# Designing a minibinder for DNA polymerase III subunit chi

The target is DNA polymerase III subunit chi from Alphaproteobacteria.

Target sequence: MSKKLPEIFFYKLKNTSSELFLINLIEKSINNNWNSVVLTDNIERMEEINDLLWTYNETSFLPHGSQNDKNREHHKIYLTCEEENPNKSNIIFSIDGILINNMKYWERCVYIFNEQNLKIVDQFELYKNQINLSDYSLKSFEQDINSKWINSN

Starting binder: MKIKVRKKPNGKIAVEHEDYQIAAYARRNPDDPGIVNLFFQAYNFKTQKMTEVELKDIYLGDLEDDEKLEEIAEKAIEKVEEVER

Computed backbone of the complex, before any changes:
Amino acid sequence: MSKKLPEIFFYKLKNTSSELFLINLIEKSINNNWNSVVLTDNIERMEEINDLLWTYNETSFLPHGSQNDKNREHHKIYLTCEEENPNKSNIIFSIDGILINNMKYWERCVYIFNEQNLKIVDQFELYKNQINLSDYSLKSFEQDINSKWINSN
Amino acid sequence: MKIKVRKKPNGKIAVEHEDYQIAAYARRNPDDPGIVNLFFQAYNFKTQKMTEVELKDIYLGDLEDDEKLEEIAEKAIEKVEEVER
């Protein structure tokens, strides 16, 4: 029985906040009944995303937890500095240029980065060339000057 | 069961409880600036459902008193539990 290939998505942003775009994608994943993991480079960055999930909307919040919390298995959104999946997530997000080591594990891996981070842009262009398309479904999106999305592969 | 209540920089109230994750925001009383209504959104870890409750006529100054803030959060949790029944 053939299975759908793991997906790898790249979002190259232009003049759009990576953090707010991440939240938009998380909301879409929740609406699709997917739990998610957000992988950050360090604890300070994890806490920044944590605060944003509490405060990004004046009259609502996104329920979430982190590696410092109890009830890890019940969170729809799990923040971590380590590649782990305690909440049975389908999707993992990276916004700090961190490479996801075990991409075959996830139904979808998402890399979000800003075009102004030239080092990260160069890193991901090299990384894309190394991905075996017989093992993964690769999609790459970028914004034009008007911030409209263009599929670049 | 002990709760942990914190104020966030934007004025939101975060409440951590064994069974719920809760955020609250305030709306001013237009007739009395020292009074707010608090709107609590409670995510139930077991059911994965959100419940909203309101506590009316809270003194704004009580939000700066940790003991009173804890009592307010406890009332909100009791109200959430009533709604979920």
């Amino acid at each position: 029985m053939s299975k759908k290939l793991p997906e790898i998505f790249f979002y190259k942003l232009k003049n759009t906040s990576s953090e707010l775009f991440l939240i938009n994608l998380i909301e879409k994943s929740i609406n699709n009944n997917w739990n998610s993991v957000v992988l950050t480079d360090n604890i300070e960055r994890m806490e920044e995303i944590n605060d944003l999930l509490w405060t990004y909307n004046e009259t609502s919040f996104l329920p979430h937890g982190s590696q410092n919390d109890k009830n890890r298995e019940h969170h729809k959104i799990y923040l971590t500095c380590e590649e782990e999946n305690p909440n049975k997530s389908n999707i993992i997000f990276s916004i700090d240029g961190i490479l996801i080591n075990n991409m075959k594990y996830w139904e979808r891996c998402v890399y979000i980065f800003n075009e102004q981070n030239l080092k990260i842009v160069d890193q991901f262009e090299l990384y894309k060339n190394q991905i075996n398309l017989s093992d993964y479904s690769l999609k790459s999106f970028e914004q034009d000057i008007n911030s409209k999305w263009i599929n670049s592969n | 069961m002990k709760i942990k209540v914190r104020k966030k920089p934007n004025g939101k109230i975060a409440v951590e409880h064994e069974d719920y994750q809760i955020a609250a925001y305030a709306r001013r009383n237009p007739d009395d600036p020292g009074i707010v209504n608090l709107f609590f959104q409670a995510y139930n870890f077991k059911t994965q459902k959100m419940t909203e409750v309101e506590l009316k006529d809270i003194y704004l100054g009580d939000l700066e008193d940790d003991e009173k803030l804890e009592e307010i959060a406890e009332k909100a949790i009791e109200k959430v539990e009533e709604v979920e029944r």

All structures and outcomes here are computed predictions, untested by experiment.

## Design 1: M50F

The binder's M50, on strand 5, rests against the target's F61 and P63. Is M50F predicted to make the binder stickier?

Prediction: No, about equally sticky. The ring keeps both contacts, suggesting that either hydrophobic side chain fits. The starting binder remains the incumbent, the best design so far.

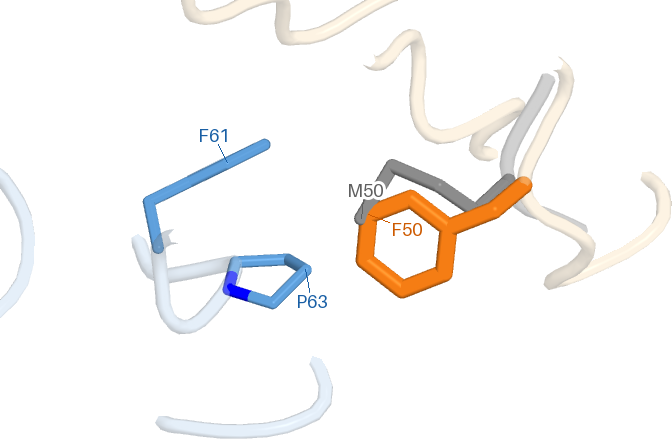
M50F beside target F61 and P63, with the old side chain gray, the new one orange and target residues blue. These views use one predicted model apiece and draw its polar contacts as dashes; some don't hold up in repeat predictions, and the text doesn't count them.

## Design 2: K8S+Y25H

On binder strand 1, K8 forms a salt bridge with target D51 and lies against W54 and T55. Y25, on strand 3, touches target T59. Is predicted binding up, down or flat after K8S+Y25H?

Prediction: Down. H25 still meets T59, but S8 has no lasting contact, and binder Q41 loses its hydrogen bond to T59's backbone. Serine may be too short, though either mutation could be responsible.

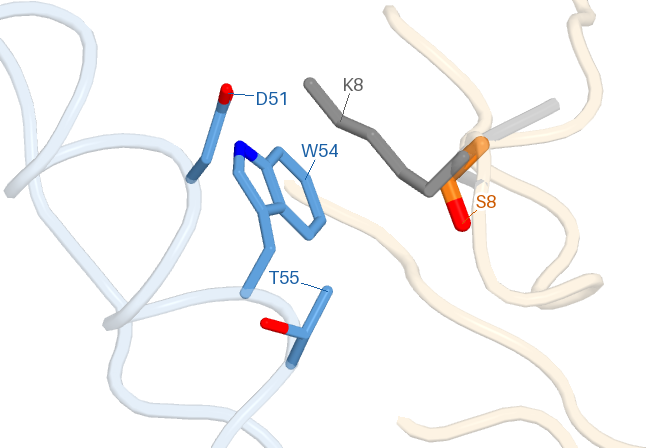
K8S with target D51, W54 and T55.

## Design 3: K8L

Binder K8, next to target D51, W54 and T55, now changes alone. Could you say whether K8L is a favourable change in the model?

Prediction: Yes, favourable. Leucine gives up the salt bridge but stays against W54 and T55. Nonpolar coverage of this target helix seems to matter more here than charge. This design becomes the incumbent.

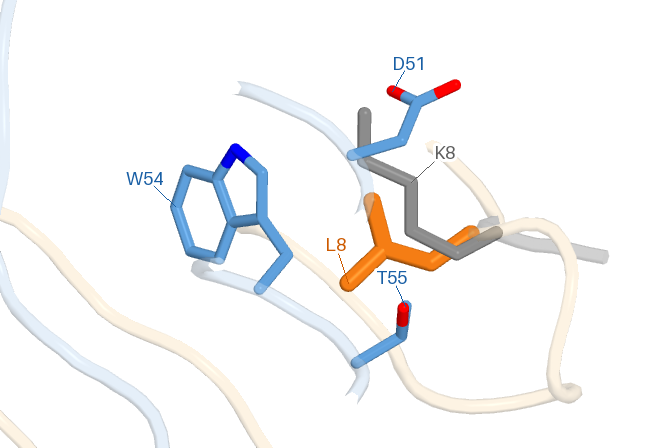
K8L with target D51, W54 and T55.

## Design 4: Q21S+F45S

Binder Q21, on strand 3, contacts target W54, F61 and P63 and hydrogen-bonds to H64's backbone. Loop residue F45 covers target N71, H74 and H75. Predicted gain, loss or no change from Q21S+F45S?

Prediction: A large loss. The model cannot place the binder reliably. Two small serines probably remove too much contact surface, though their shares cannot be separated.

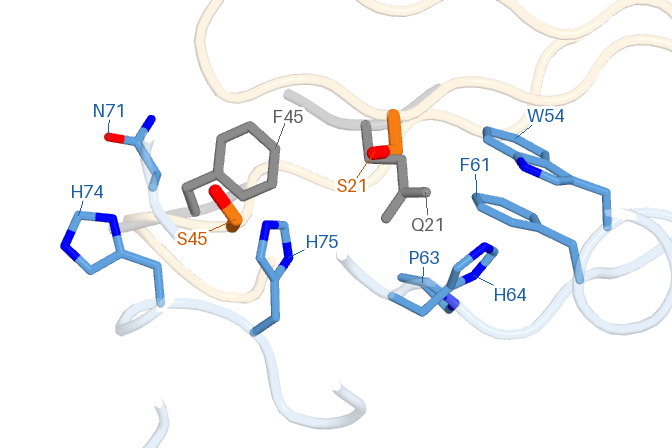
Q21S+F45S with target W54, F61, P63, H64, N71, H74 and H75.

## Design 5: R27M

Binder R27, on strand 3, only grazes target T59. How does R27M look for predicted binding?

Prediction: Unremarkable, with binding essentially unchanged. Methionine finds no consistent partner, so this position seems peripheral. The incumbent stays.

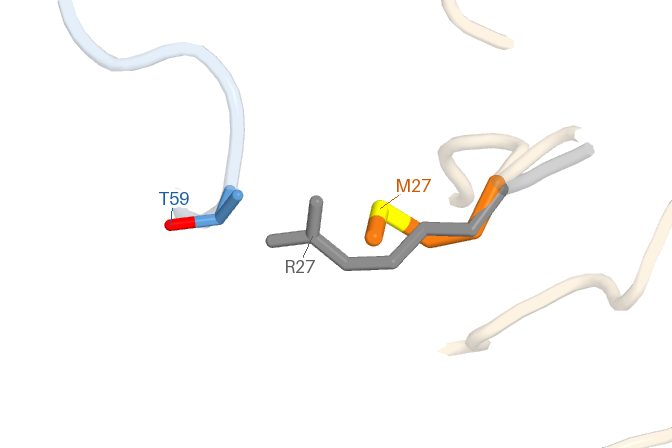
R27M near target T59.

## Design 6: A23D+F45Y

Binder A23, on strand 3, sits against target W54 and F61, while F45 covers the target's N71, H74 and H75. What is the computed outcome of A23D+F45Y?

Prediction: A reduction in binding. Y45 keeps phenylalanine's contacts. D23 loses W54, which binder E16 now touches. A carboxylate beside aromatic rings is the likelier culprit, although neither mutation is tested alone.

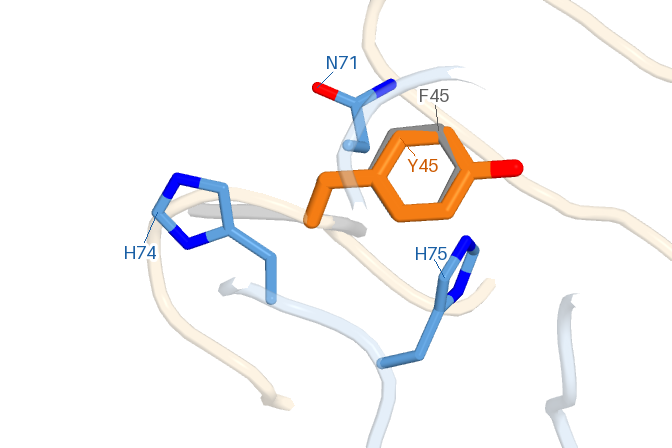
F45Y with target N71, H74 and H75.

## Design 7: K12L

Binder K12, on strand 2, hydrogen-bonds to the target backbone at W54, N57 and S60. Does the model find the binder stickier with K12L?

Prediction: No, far less sticky. Leucine touches target E58 but cannot make those bonds, and a new one from binder N10 to N57 does not compensate. Lysine's amino group probably anchors the binder among backbone carbonyls where the target helix ends.

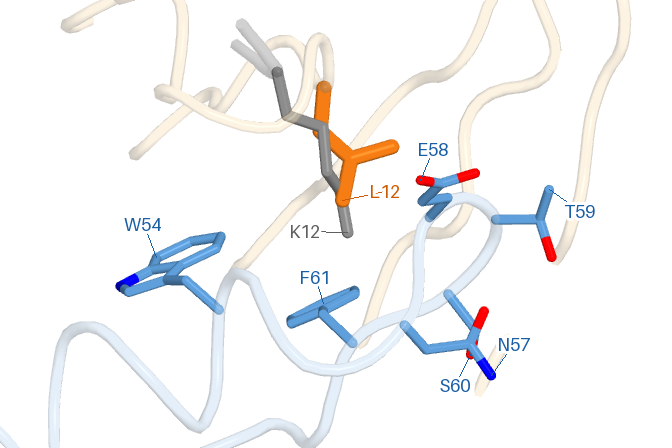
K12L with target W54, N57, E58 and S60.

## Design 8: P9K+Y43F

Binder loop residue P9 brushes target T55. Y43, on strand 4, lies on target P63 and hydrogen-bonds to H74's backbone. Up, down or flat: predicted binding after P9K+Y43F?

Prediction: Up. K9 forms a salt bridge with target D51, the partner that K8L left free. F43 loses the hydrogen bond but lies against P63 and K76. Either the charge pair or the packing could explain the gain. Both mutations join K8L in the new incumbent.

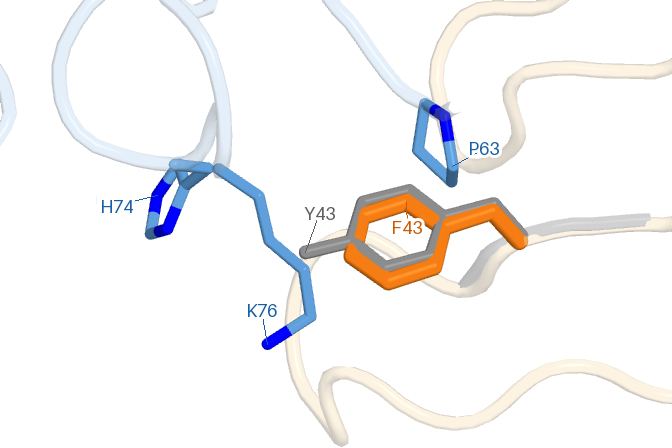
Y43F with target P63, H74 and K76.

## Design 9: Q41D+F43Y

On binder strand 4, Q41 hydrogen-bonds to target T59's backbone and touches F61, while F43 meets P63 and K76. Would you expect Q41D+F43Y to be favourable?

Prediction: No, strongly unfavourable. Y43 trades K76 for its former bond to H74. D41 keeps F61 but loses the T59 bond, plausibly because aspartate is shorter and lacks an amide donor. The reversal at 43 may also contribute.

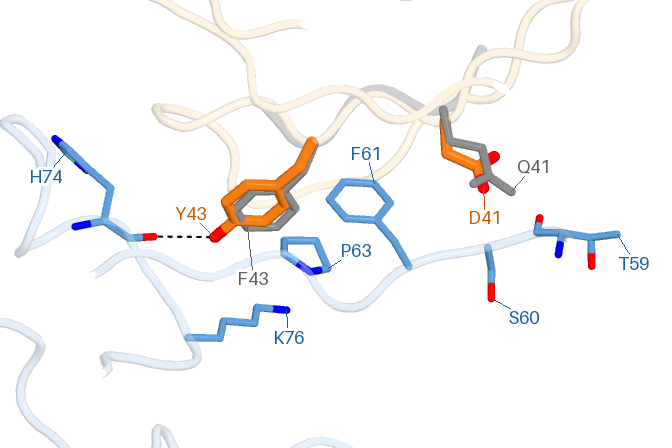
Q41D+F43Y with target T59, F61, P63, H74 and K76.

## Design 10: A23L+Q41M

Binder A23 meets target W54 and F61, and Q41 meets T59 and F61. Does A23L+Q41M bring a computed gain, a loss or no change?

Prediction: A large loss. L23 adds target S60, while M41 touches only S60. Binder K9 loses its salt bridge, N10 loses its bond to T55, and K12 swaps its W54 bond for one to E58. Extra bulk and a missing donor may together shift the binder.

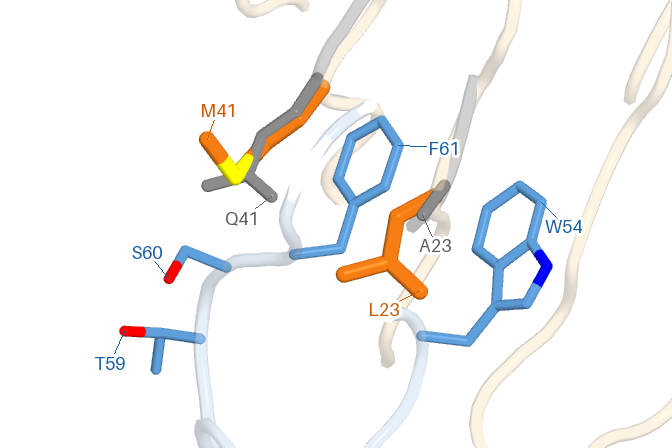
A23L+Q41M with target W54, T59, S60 and F61.

## Design 11: N10L+A26P

Binder loop residue N10 touches target T55 and hydrogen-bonds to its backbone. A26, on strand 3, has no regular target contact. How does N10L+A26P look in the model?

Prediction: Poor; binding deteriorates. L10 only skims T55, and binder K9's salt bridge disappears. P26 stays clear of the target, but proline lacks a backbone NH and could disturb the strand.

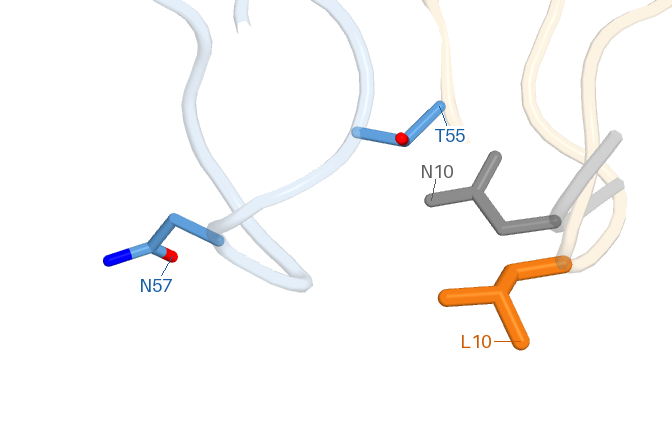
N10L near target T55 and N57.

## Design 12: N10G+I22V

Binder N10 bonds to target T55, while I22, on strand 3, has marginal contact with target W54 and F61. What is the predicted outcome of N10G+I22V?

Prediction: No meaningful shift, so the incumbent stays. V22 remains marginal, G10 loses T55, and binder K9's salt bridge goes again. These contacts therefore seem dispensable, pointing to proline or leucine's bulk as the trouble in design 11.

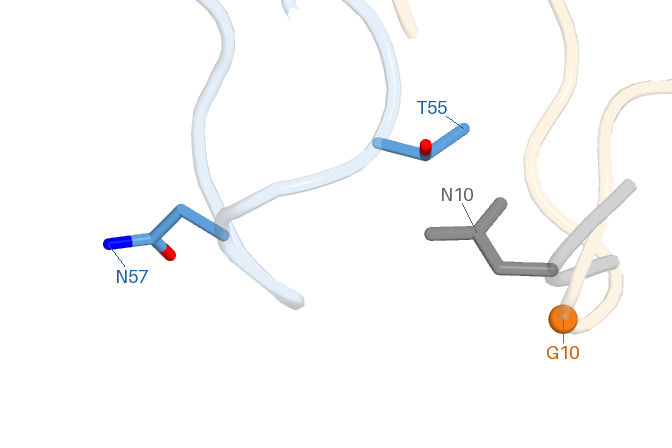
N10G near target T55 and N57.

## Design 13: L8V

Binder L8 spans target W54 and T55. Is the binder expected to be stickier with L8V?

Prediction: No, less sticky. Valine keeps T55 but loses W54. It is hydrophobic too, but apparently too short to reach the tryptophan.

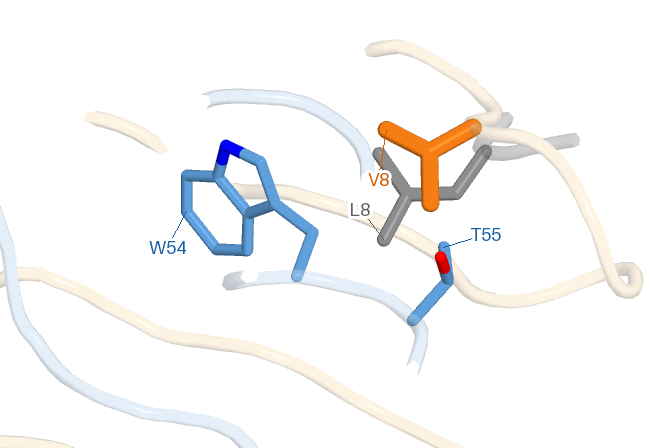
L8V with target W54 and T55.

## Design 14: R6I+Q21V

Binder R6, on strand 1, grazes target W54. Q21 contacts target W54, F61 and P63 and bonds to H64. Is modelled binding up, down or flat after R6I+Q21V?

Prediction: Sharply down. I6 makes no lasting contact. V21 keeps the packing but loses the H64 backbone bond, which suggests that glutamine's amide matters, though R6I may share the blame.

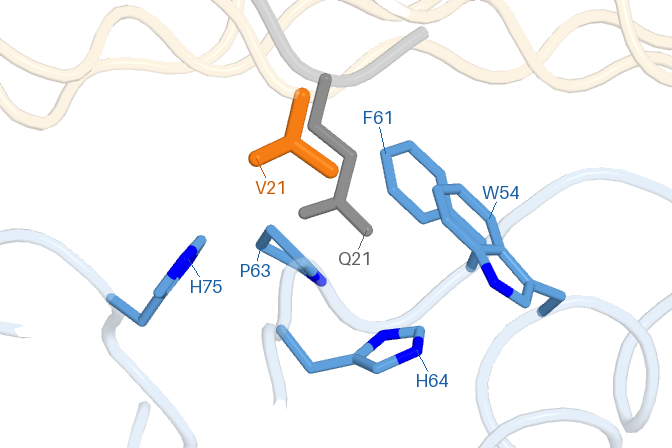
Q21V with target W54, F61, P63 and H64.

## Design 15: A23G

Binder A23 tucks its methyl group against target W54 and F61. Could you say whether the model favours A23G?

Prediction: Neutral, neither favourable nor harmful. Glycine has only faint contact with the rings, and binder N10 loses its T55 bond. Given designs 6 and 10, smallness may matter more here than packing. The incumbent is retained.

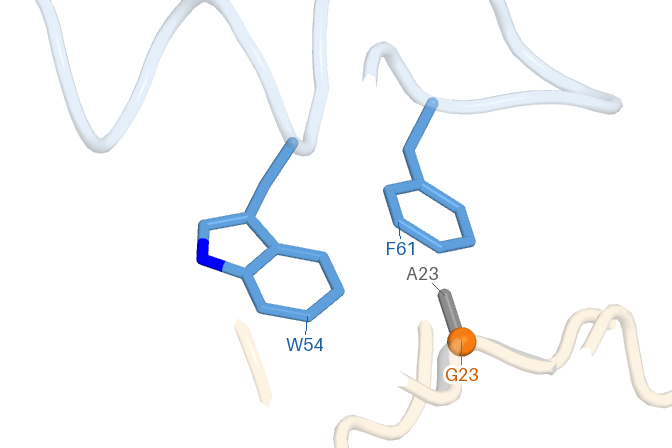
A23G with target W54 and F61.

## Design 16: R6K+I22R

Binder R6 lightly touches target W54, and I22 brushes W54 and F61. Predicted gain, loss or no change from R6K+I22R?

Prediction: A large loss, with no dependable placement of the binder. Such faint original contacts do not explain it. Arginine might disrupt the binder's own packing at 22, where valine appears tolerated, but R6K cannot be excluded.

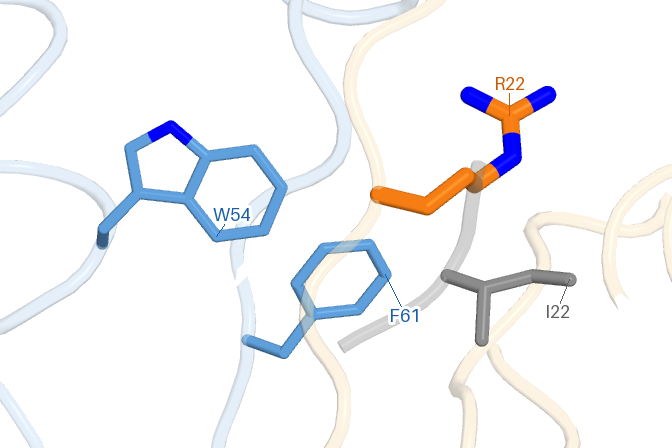
I22R near target W54 and F61.

## Design 17: L8Q

Binder L8 lies across target W54 and T55. How does L8Q look for computed binding?

Prediction: Very poor; binding deteriorates greatly. Glutamine keeps W54 but loses T55. Its polar amide probably suits this surface badly, although one lost contact hardly explains so large a drop.

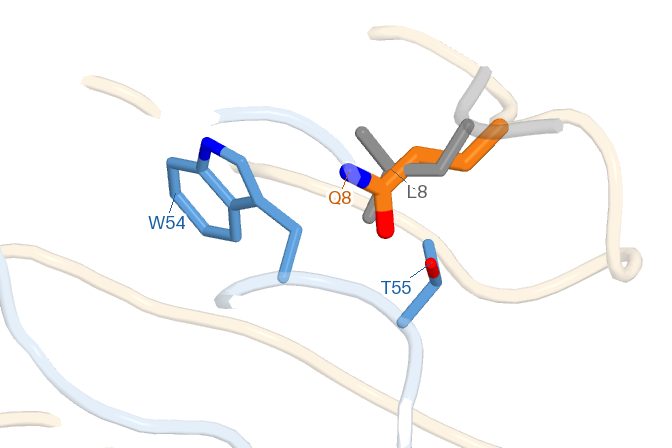
L8Q with target W54 and T55.

## What this target wants from a binder

The best design is design 8, carrying K8L+P9K+Y43F. It is predicted to bind far better than the starting binder, with a confidently modelled interface.

Final binder: MKIKVRKLKNGKIAVEHEDYQIAAYARRNPDDPGIVNLFFQAFNFKTQKMTEVELKDIYLGDLEDDEKLEEIAEKAIEKVEEVER

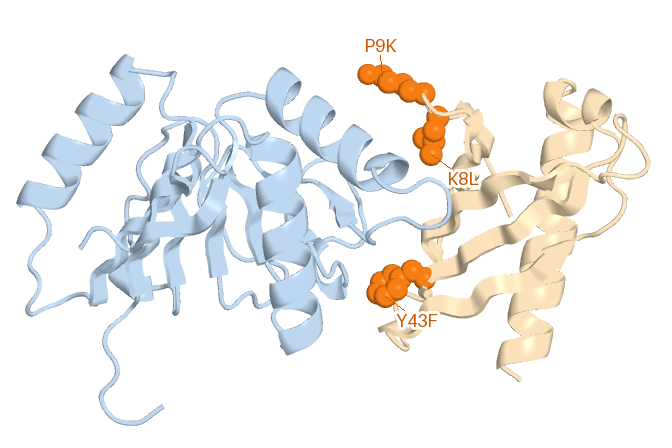
The final complex, with the target pale blue, the binder pale orange and side chains that differ from the start as orange spheres.

The predictions favor nonpolar packing around the target's W54, T55, F61 and P63. Leucine does best among the residues tried at binder position 8, covering both W54 and T55. Position 23 appears to want a small side chain, and 50 accepts methionine or phenylalanine. Binder F43 and F45 extend the interface toward target K76 and N71, H74 and H75.

They also favor keeping the polar side chains that bond to the target's backbone. The clearest case is binder K12, while the evidence for Q21 and Q41 comes from paired mutations. Binder K9 pairs with target D51, but its benefit is not separated from that of F43, and the salt bridge can vanish without a predicted penalty.

The predictions argue against shortening L8, making it polar, or replacing the backbone-bonding residues with hydrophobic ones. More tentatively, they discourage bulk or charge at 23, arginine at 22 and proline at 26.